Mutating a minibinder against an Endozoicomonas helicase

The starting design is a 92-residue helical minibinder that rests its first and third helices against a helicase from Endozoicomonas. The target sequence may represent just one domain of that protein.

Target: MKFRLLLWALGFMMKRASRKSQTFRKTLEGQDLTFQLSSKDGVARHYIVKDEQVYPVSGAITDPTFELSFASASKGFEILTAKNSQEAFMRGVQEQNIVATGDLSKMMWFQTMTSAMKG

Starting design: SKELKKLKKALKKYSKKLIKLAKELQKSGLTLKEIEKLAKEHKKIVSKAFKKMRKNGVDASSGDIEVENVYKYYALLSQFLKKKIKKARKNQ

Folding the sequences together gives this model.
Amino acid sequence: MKFRLLLWALGFMMKRASRKSQTFRKTLEGQDLTFQLSSKDGVARHYIVKDEQVYPVSGAITDPTFELSFASASKGFEILTAKNSQEAFMRGVQEQNIVATGDLSKMMWFQTMTSAMKG
Amino acid sequence: SKELKKLKKALKKYSKKLIKLAKELQKSGLTLKEIEKLAKEHKKIVSKAFKKMRKNGVDASSGDIEVENVYKYYALLSQFLKKKIKKARKNQ
Repeated sequence: MKFRLLLWALGFMMKRASRKSQTFRKTLEGQDLTFQLSSKDGVARHYIVKDEQVYPVSGAITDPTFELSFASASKGFEILTAKNSQEAFMRGVQEQNIVATGDLSKMMWFQTMTSAMKG
Repeated sequence: SKELKKLKKALKKYSKKLIKLAKELQKSGLTLKEIEKLAKEHKKIVSKAFKKMRKNGVDASSGDIEVENVYKYYALLSQFLKKKIKKARKNQ
């Protein structure tokens, strides 16, 4: 429940930012991709990035440009809501609580985008 | 401070090098030798970035965006390099 709601809220925030913030839209320039956030226990949402907009979509898609798969919904919620998000993400990847697949350079772009949002 | 601005500029430069390395790592047809060379380059860049952070008294807890990016890229690249090396050794 909590992780599913969080993924929806992240999509809402990104969609709103893409409509309301020119600074955020600049991070989307030239990007045409679909990324997925999911958990091994079955929660999934994907996000279409096109024309400097973000379109969140419920459920899983095959062959996203990249995916961050959390070991469980509980771990995904814990990591994404951690006070020190960079430490939680790093530990999650190191401990296999986050498995990253797909286009690594687009994944790294995503981290830049989300870091700028938090700034 | 001027020292902090200089650190952020250096870390941004190292982050750009890591992004370029990620693009090279994703090219098709890489041999085990080529992947291992990229792993050594990754280690060099990260070592230099961490050294600069230590000199300035910053680490993962700082909350700084440029520091955050270095740690996240290090974690992601390390995971991908491990997978690539393992796969390349199996196909040998």

The binder's third helix lies across a largely nonpolar patch formed by the target's Phe89, Met90, Val93, Leu104, Met107 and Met108, and reaches the target strand containing Ala100. The first helix sits alongside, over target residues Asp103 to Met108. All structures and binding outcomes here are computed predictions, with no affinity measurements behind them. Each variant is compared with the template, the best design up to that point, and mutations always refer to the binder.

The Q26W variant is predicted to bind more weakly. In the template, Gln26 of the first helix hydrogen-bonds to the target's Asp103 and to the backbone of its Leu104. Tryptophan is much bulkier and probably cannot reproduce these bonds, although the variant yields no reliable pose in which to check.

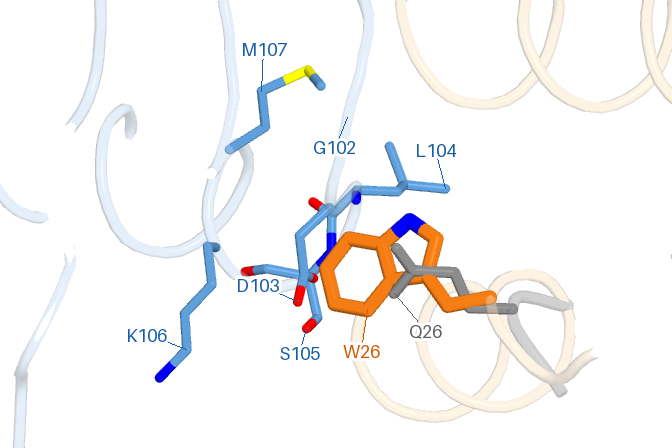
Q26W, laid onto the template's pose near target Asp103 and Leu104, with the old side chain gray, the new one orange and target residues blue. Only one of the repeated predictions is pictured each time, with dashes for its possible hydrogen bonds; the discussion ignores those that don't recur across predictions.

F80L also weakens predicted binding. Phe80, on the third helix, packs against the target's Ala100, Thr101, Leu104 and Met107. Leucine may be too small to span that surface, but the modelled complex is too uncertain to show its contacts.

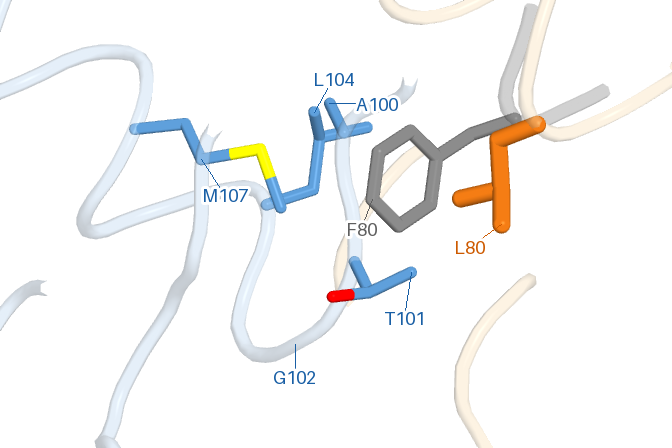
F80L beside target Ala100, Thr101, Leu104 and Met107.

L18I leaves predicted binding about the same. Leu18, in the first helix, only grazes the target's Met108, as does isoleucine. Elsewhere the binder's Phe80 gains contact with target Gly102 and its Leu77 loses contact with target Met108, to no evident net effect.

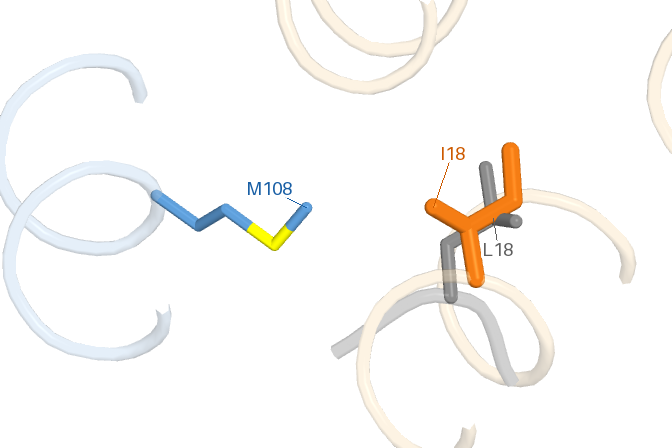
L18I near target Met108.

D59I likewise makes little predicted difference. Neither residue at this loop position keeps steady contact with the target, so the new nonpolar side chain has no apparent partner.

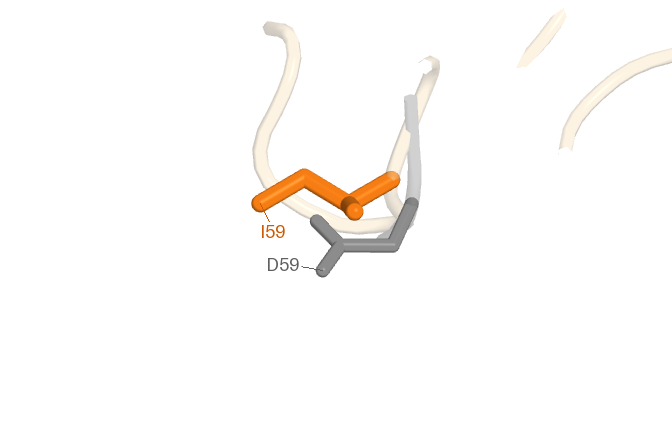
D59I, with no target residue close enough to draw.

L18Y is expected to bind about as well as the template. The longer tyrosine packs against the target's Met108, which leucine only brushes. An added contact at the margin is evidently not always an advantage.

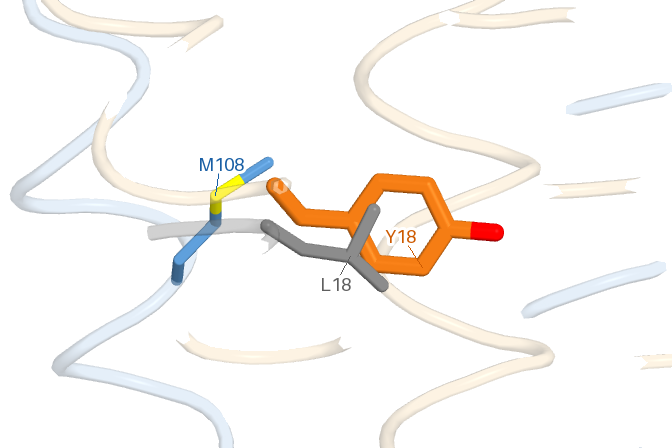
L18Y near target Met108.

With L76V, the design is predicted to bind more weakly. Leu76 extends from the third helix to the target's Phe89 and Met107, in the middle of the nonpolar patch. Valine is shorter and less suited to a helix, and may leave a gap; the prediction does not settle on a pose.

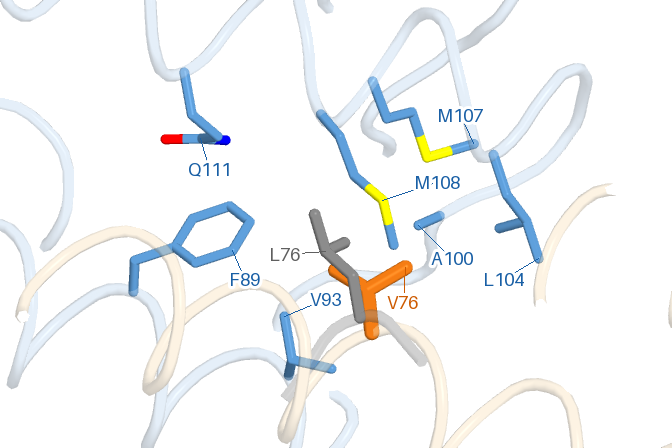
L76V among target Phe89, Leu104 and Met107.

Q79L lowers the predicted affinity. Gln79, on the third helix, packs against the target's Val93 and hydrogen-bonds to the backbone at Val93, Ile98 and Ala100. No dependable structure emerges for the variant, but a leucine side chain cannot form hydrogen bonds and would presumably leave those backbone groups without a partner.

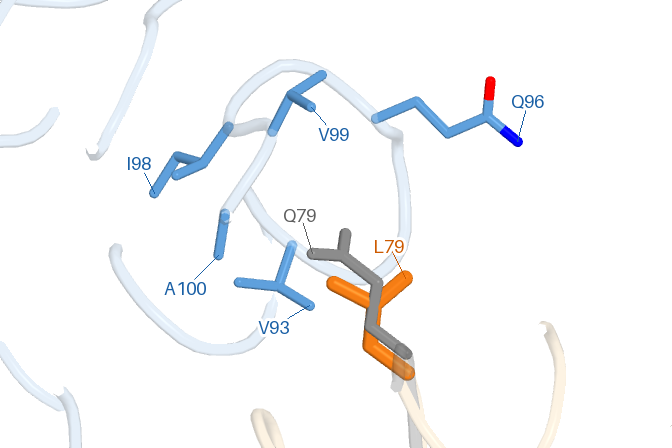
Q79L beside target Val93, Ile98 and Ala100.

The Q26F variant is predicted to bind more weakly, and its placement on the target is uncertain. Phenylalanine cannot make glutamine's bonds to the target's Asp103 and Leu104. Together with the tryptophan result, this suggests that the site suits a slender polar group better than a ring.

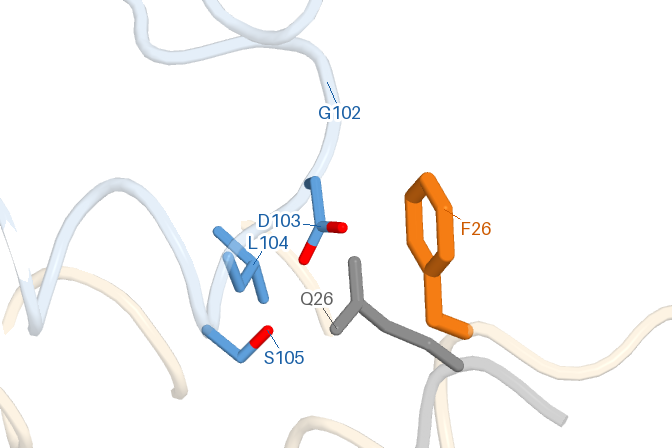
Q26F near target Asp103, Leu104 and Ser105.

For L76Y, predicted binding is weaker too. With no trustworthy pose, one can only infer that tyrosine's ring and hydroxyl fit poorly where leucine meets the target's Phe89 and Met107. Both a smaller and a larger replacement fall short, which points to a close fit of shape.

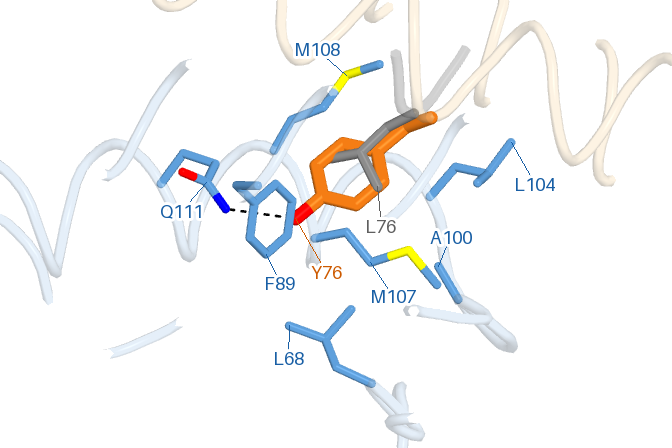
L76Y among target Phe89, Leu104 and Met107.

K83R is predicted to bind more tightly and becomes the template. Lysine and arginine both hydrogen-bond from the third helix to the backbone of the target's Ala100, so the contacts alone do not explain the gain. Arginine's broad guanidinium group may offer better geometry for the bond.

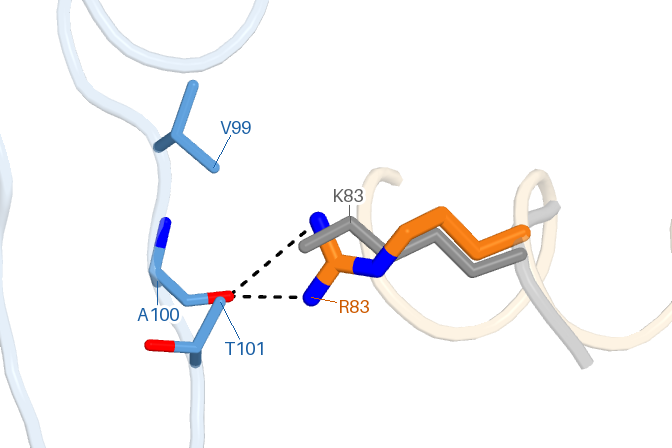
K83R beside target Val99, Ala100 and Thr101.

K23L leaves the predicted affinity essentially unchanged and is not kept. Leucine rests on the target's Ser105 just as lysine does, suggesting that this first-helix contact does not depend on charge.

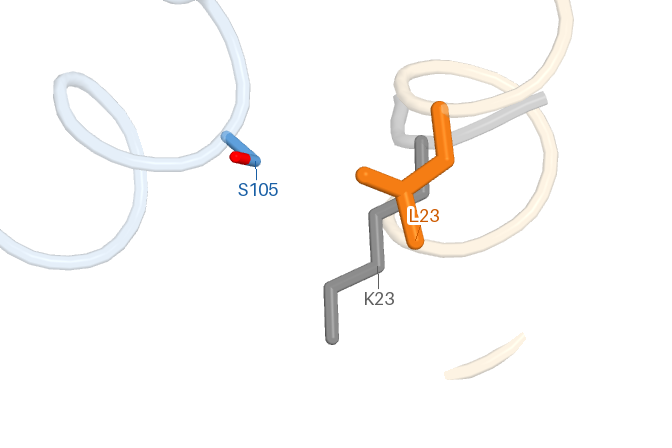
K23L near target Ser105.

The K72F variant is predicted to bind far more tightly and is carried forward. In the template, Lys72 of the third helix packs against the target's Phe89 and Gln111 and hydrogen-bonds to the latter. Phenylalanine gives up that bond, keeps the packing and also reaches the target's Met107. An aromatic ring probably suits these largely nonpolar surroundings better than a charged group, which is costly to remove from water.

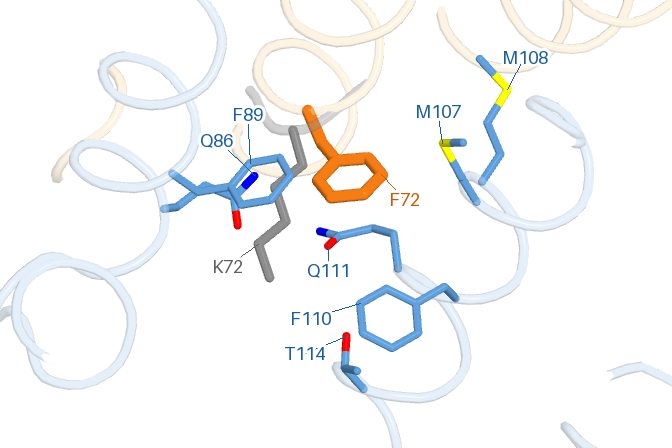
K72F among target Phe89, Met107 and Gln111.

F80L, now made on the template carrying Phe72 and Arg83, is again predicted to bind more weakly. This time the contacts can be read: leucine keeps the target's Leu104 but loses Ala100, Thr101 and Met107. That supports the idea that the ring's breadth matters.

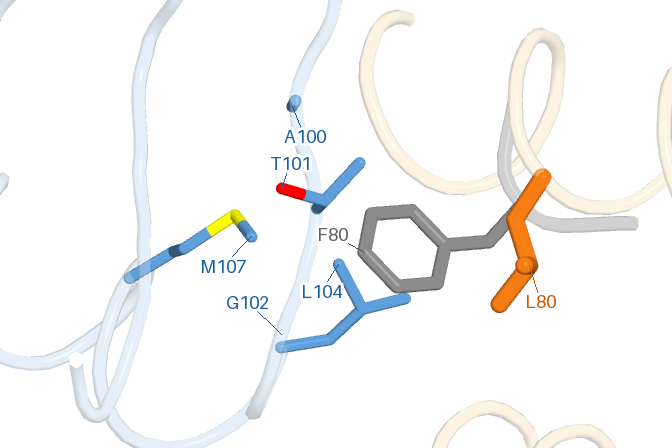
F80L on the updated template, beside target Ala100, Thr101, Leu104 and Met107.

L18A tightens predicted binding and joins the template. Alanine, like leucine, hardly meets the target's Met108. The new contacts arise on the binder's third helix, where Tyr73 packs against target Gln111 and Ala75 against target Phe89. Since isoleucine and tyrosine made no difference on an earlier template, the benefit may be indirect, with a small side chain letting the helices settle differently.

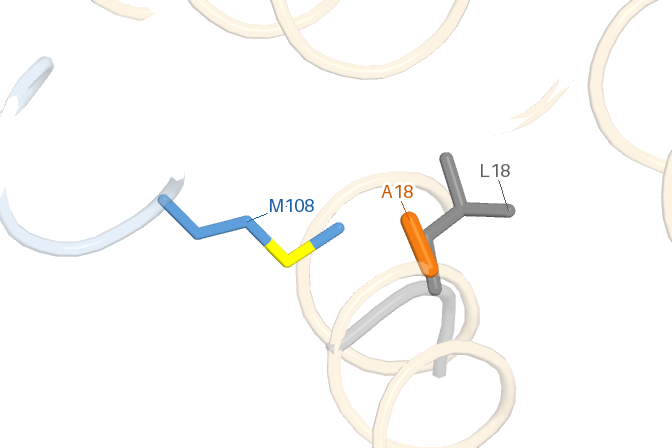
L18A near target Met108.

The L77F variant is predicted to bind more weakly. Leu77, on the third helix, packs against the target's Met108, whereas phenylalanine loses that contact and only skims its Leu104. Neighbouring contacts shift as well: the binder's Gln26 trades a hydrogen bond to target Ser105 for one to the Gly102 backbone, Tyr74 leaves target Met90, and Ala75 leaves target Phe89. The binder's Phe72 and Phe80 gain contact with target Met107 and Gly102, respectively, but the ring seems to disturb the fit overall.

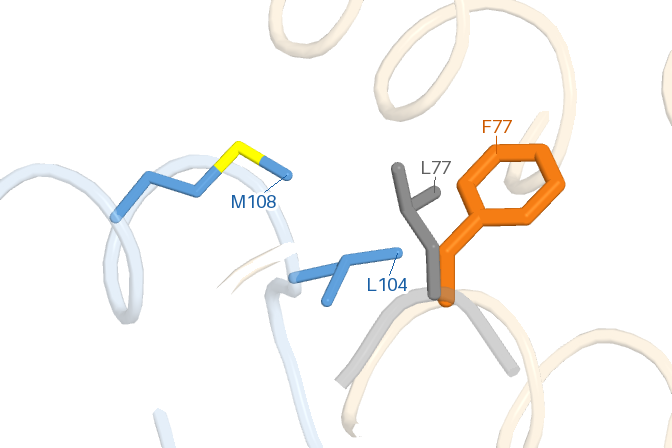
L77F near target Leu104 and Met108.

Y71F gives weaker predicted binding. Both rings pack from the third helix against the target's Met90, and the binder's Ala75 loses its contact with target Phe89. The missing hydroxyl has no identified bonding partner on the target, so the cause is unclear.

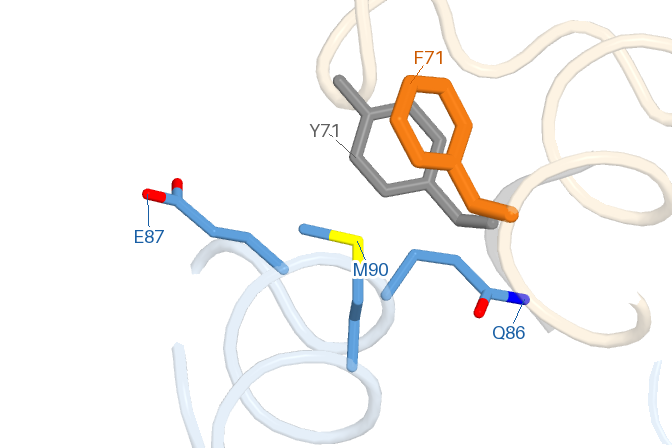
Y71F beside target Gln86, Glu87 and Met90.

The double variant I19K with L77I is predicted to bind more tightly and becomes the template. Both positions, on the first and third helices respectively, pack against the target's Met108 before and after. Lysine can do so with its hydrocarbon stem, and isoleucine preserves leucine's size. These contacts do not explain the gain, and neither mutation can be credited alone. The binder's Ala75 again loses target Phe89, so that contact is unlikely to decide the outcome by itself.

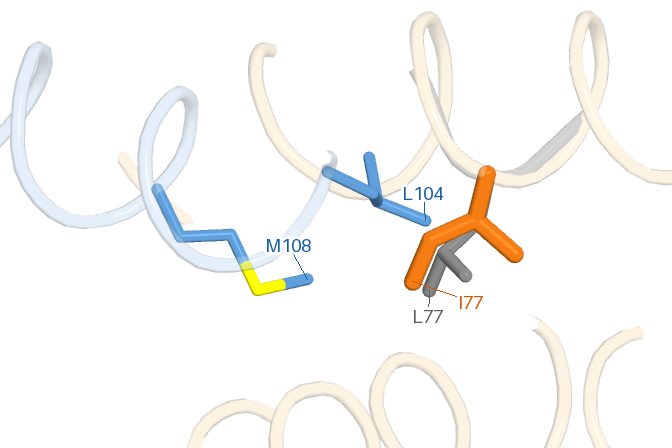
L77I, from the double variant, near target Leu104 and Met108.

This double variant is the best design overall. It carries L18A, I19K, K72F, L77I and K83R, has a confidently modelled interface, and is predicted to bind far more tightly than the starting design.

Final design: SKELKKLKKALKKYSKKAKKLAKELQKSGLTLKEIEKLAKEHKKIVSKAFKKMRKNGVDASSGDIEVENVYFYYALISQFLKRKIKKARKNQ

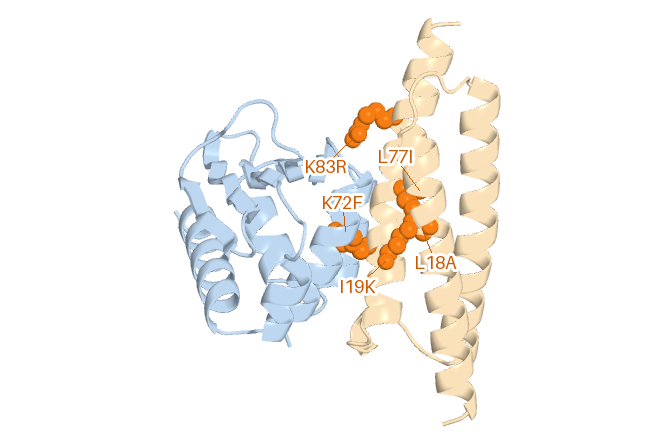
The final complex, with the target pale blue, the binder pale orange and side chains that differ from the start shown as orange spheres.

Against this target, the predictions favor a well-fitted nonpolar face on the binder's third helix. Phenylalanine at binder position 72 packs against the target's Phe89 and Gln111, leucine at 76 meets its Phe89, Leu104 and Met107, and phenylalanine at 80 spans its Ala100, Thr101, Leu104 and Met107. Position 77 favors an aliphatic side chain against target Met108, and position 71 favors tyrosine over phenylalanine against target Met90.

Around this core, the predictions favor polar side chains that reach the target's backbone: Gln26 to target Leu104, Gln79 to target Val93, Ile98 and Ala100, and Arg83 to target Ala100. Alanine is preferred at binder position 18, lysine at 19 is supported only alongside Ile77, and positions 23 and 59 tolerate the substitutions tried. The changes to avoid are aromatic rings at 26 or 77, a smaller or larger residue at 76, a smaller one at 80, and a nonpolar replacement for Gln79.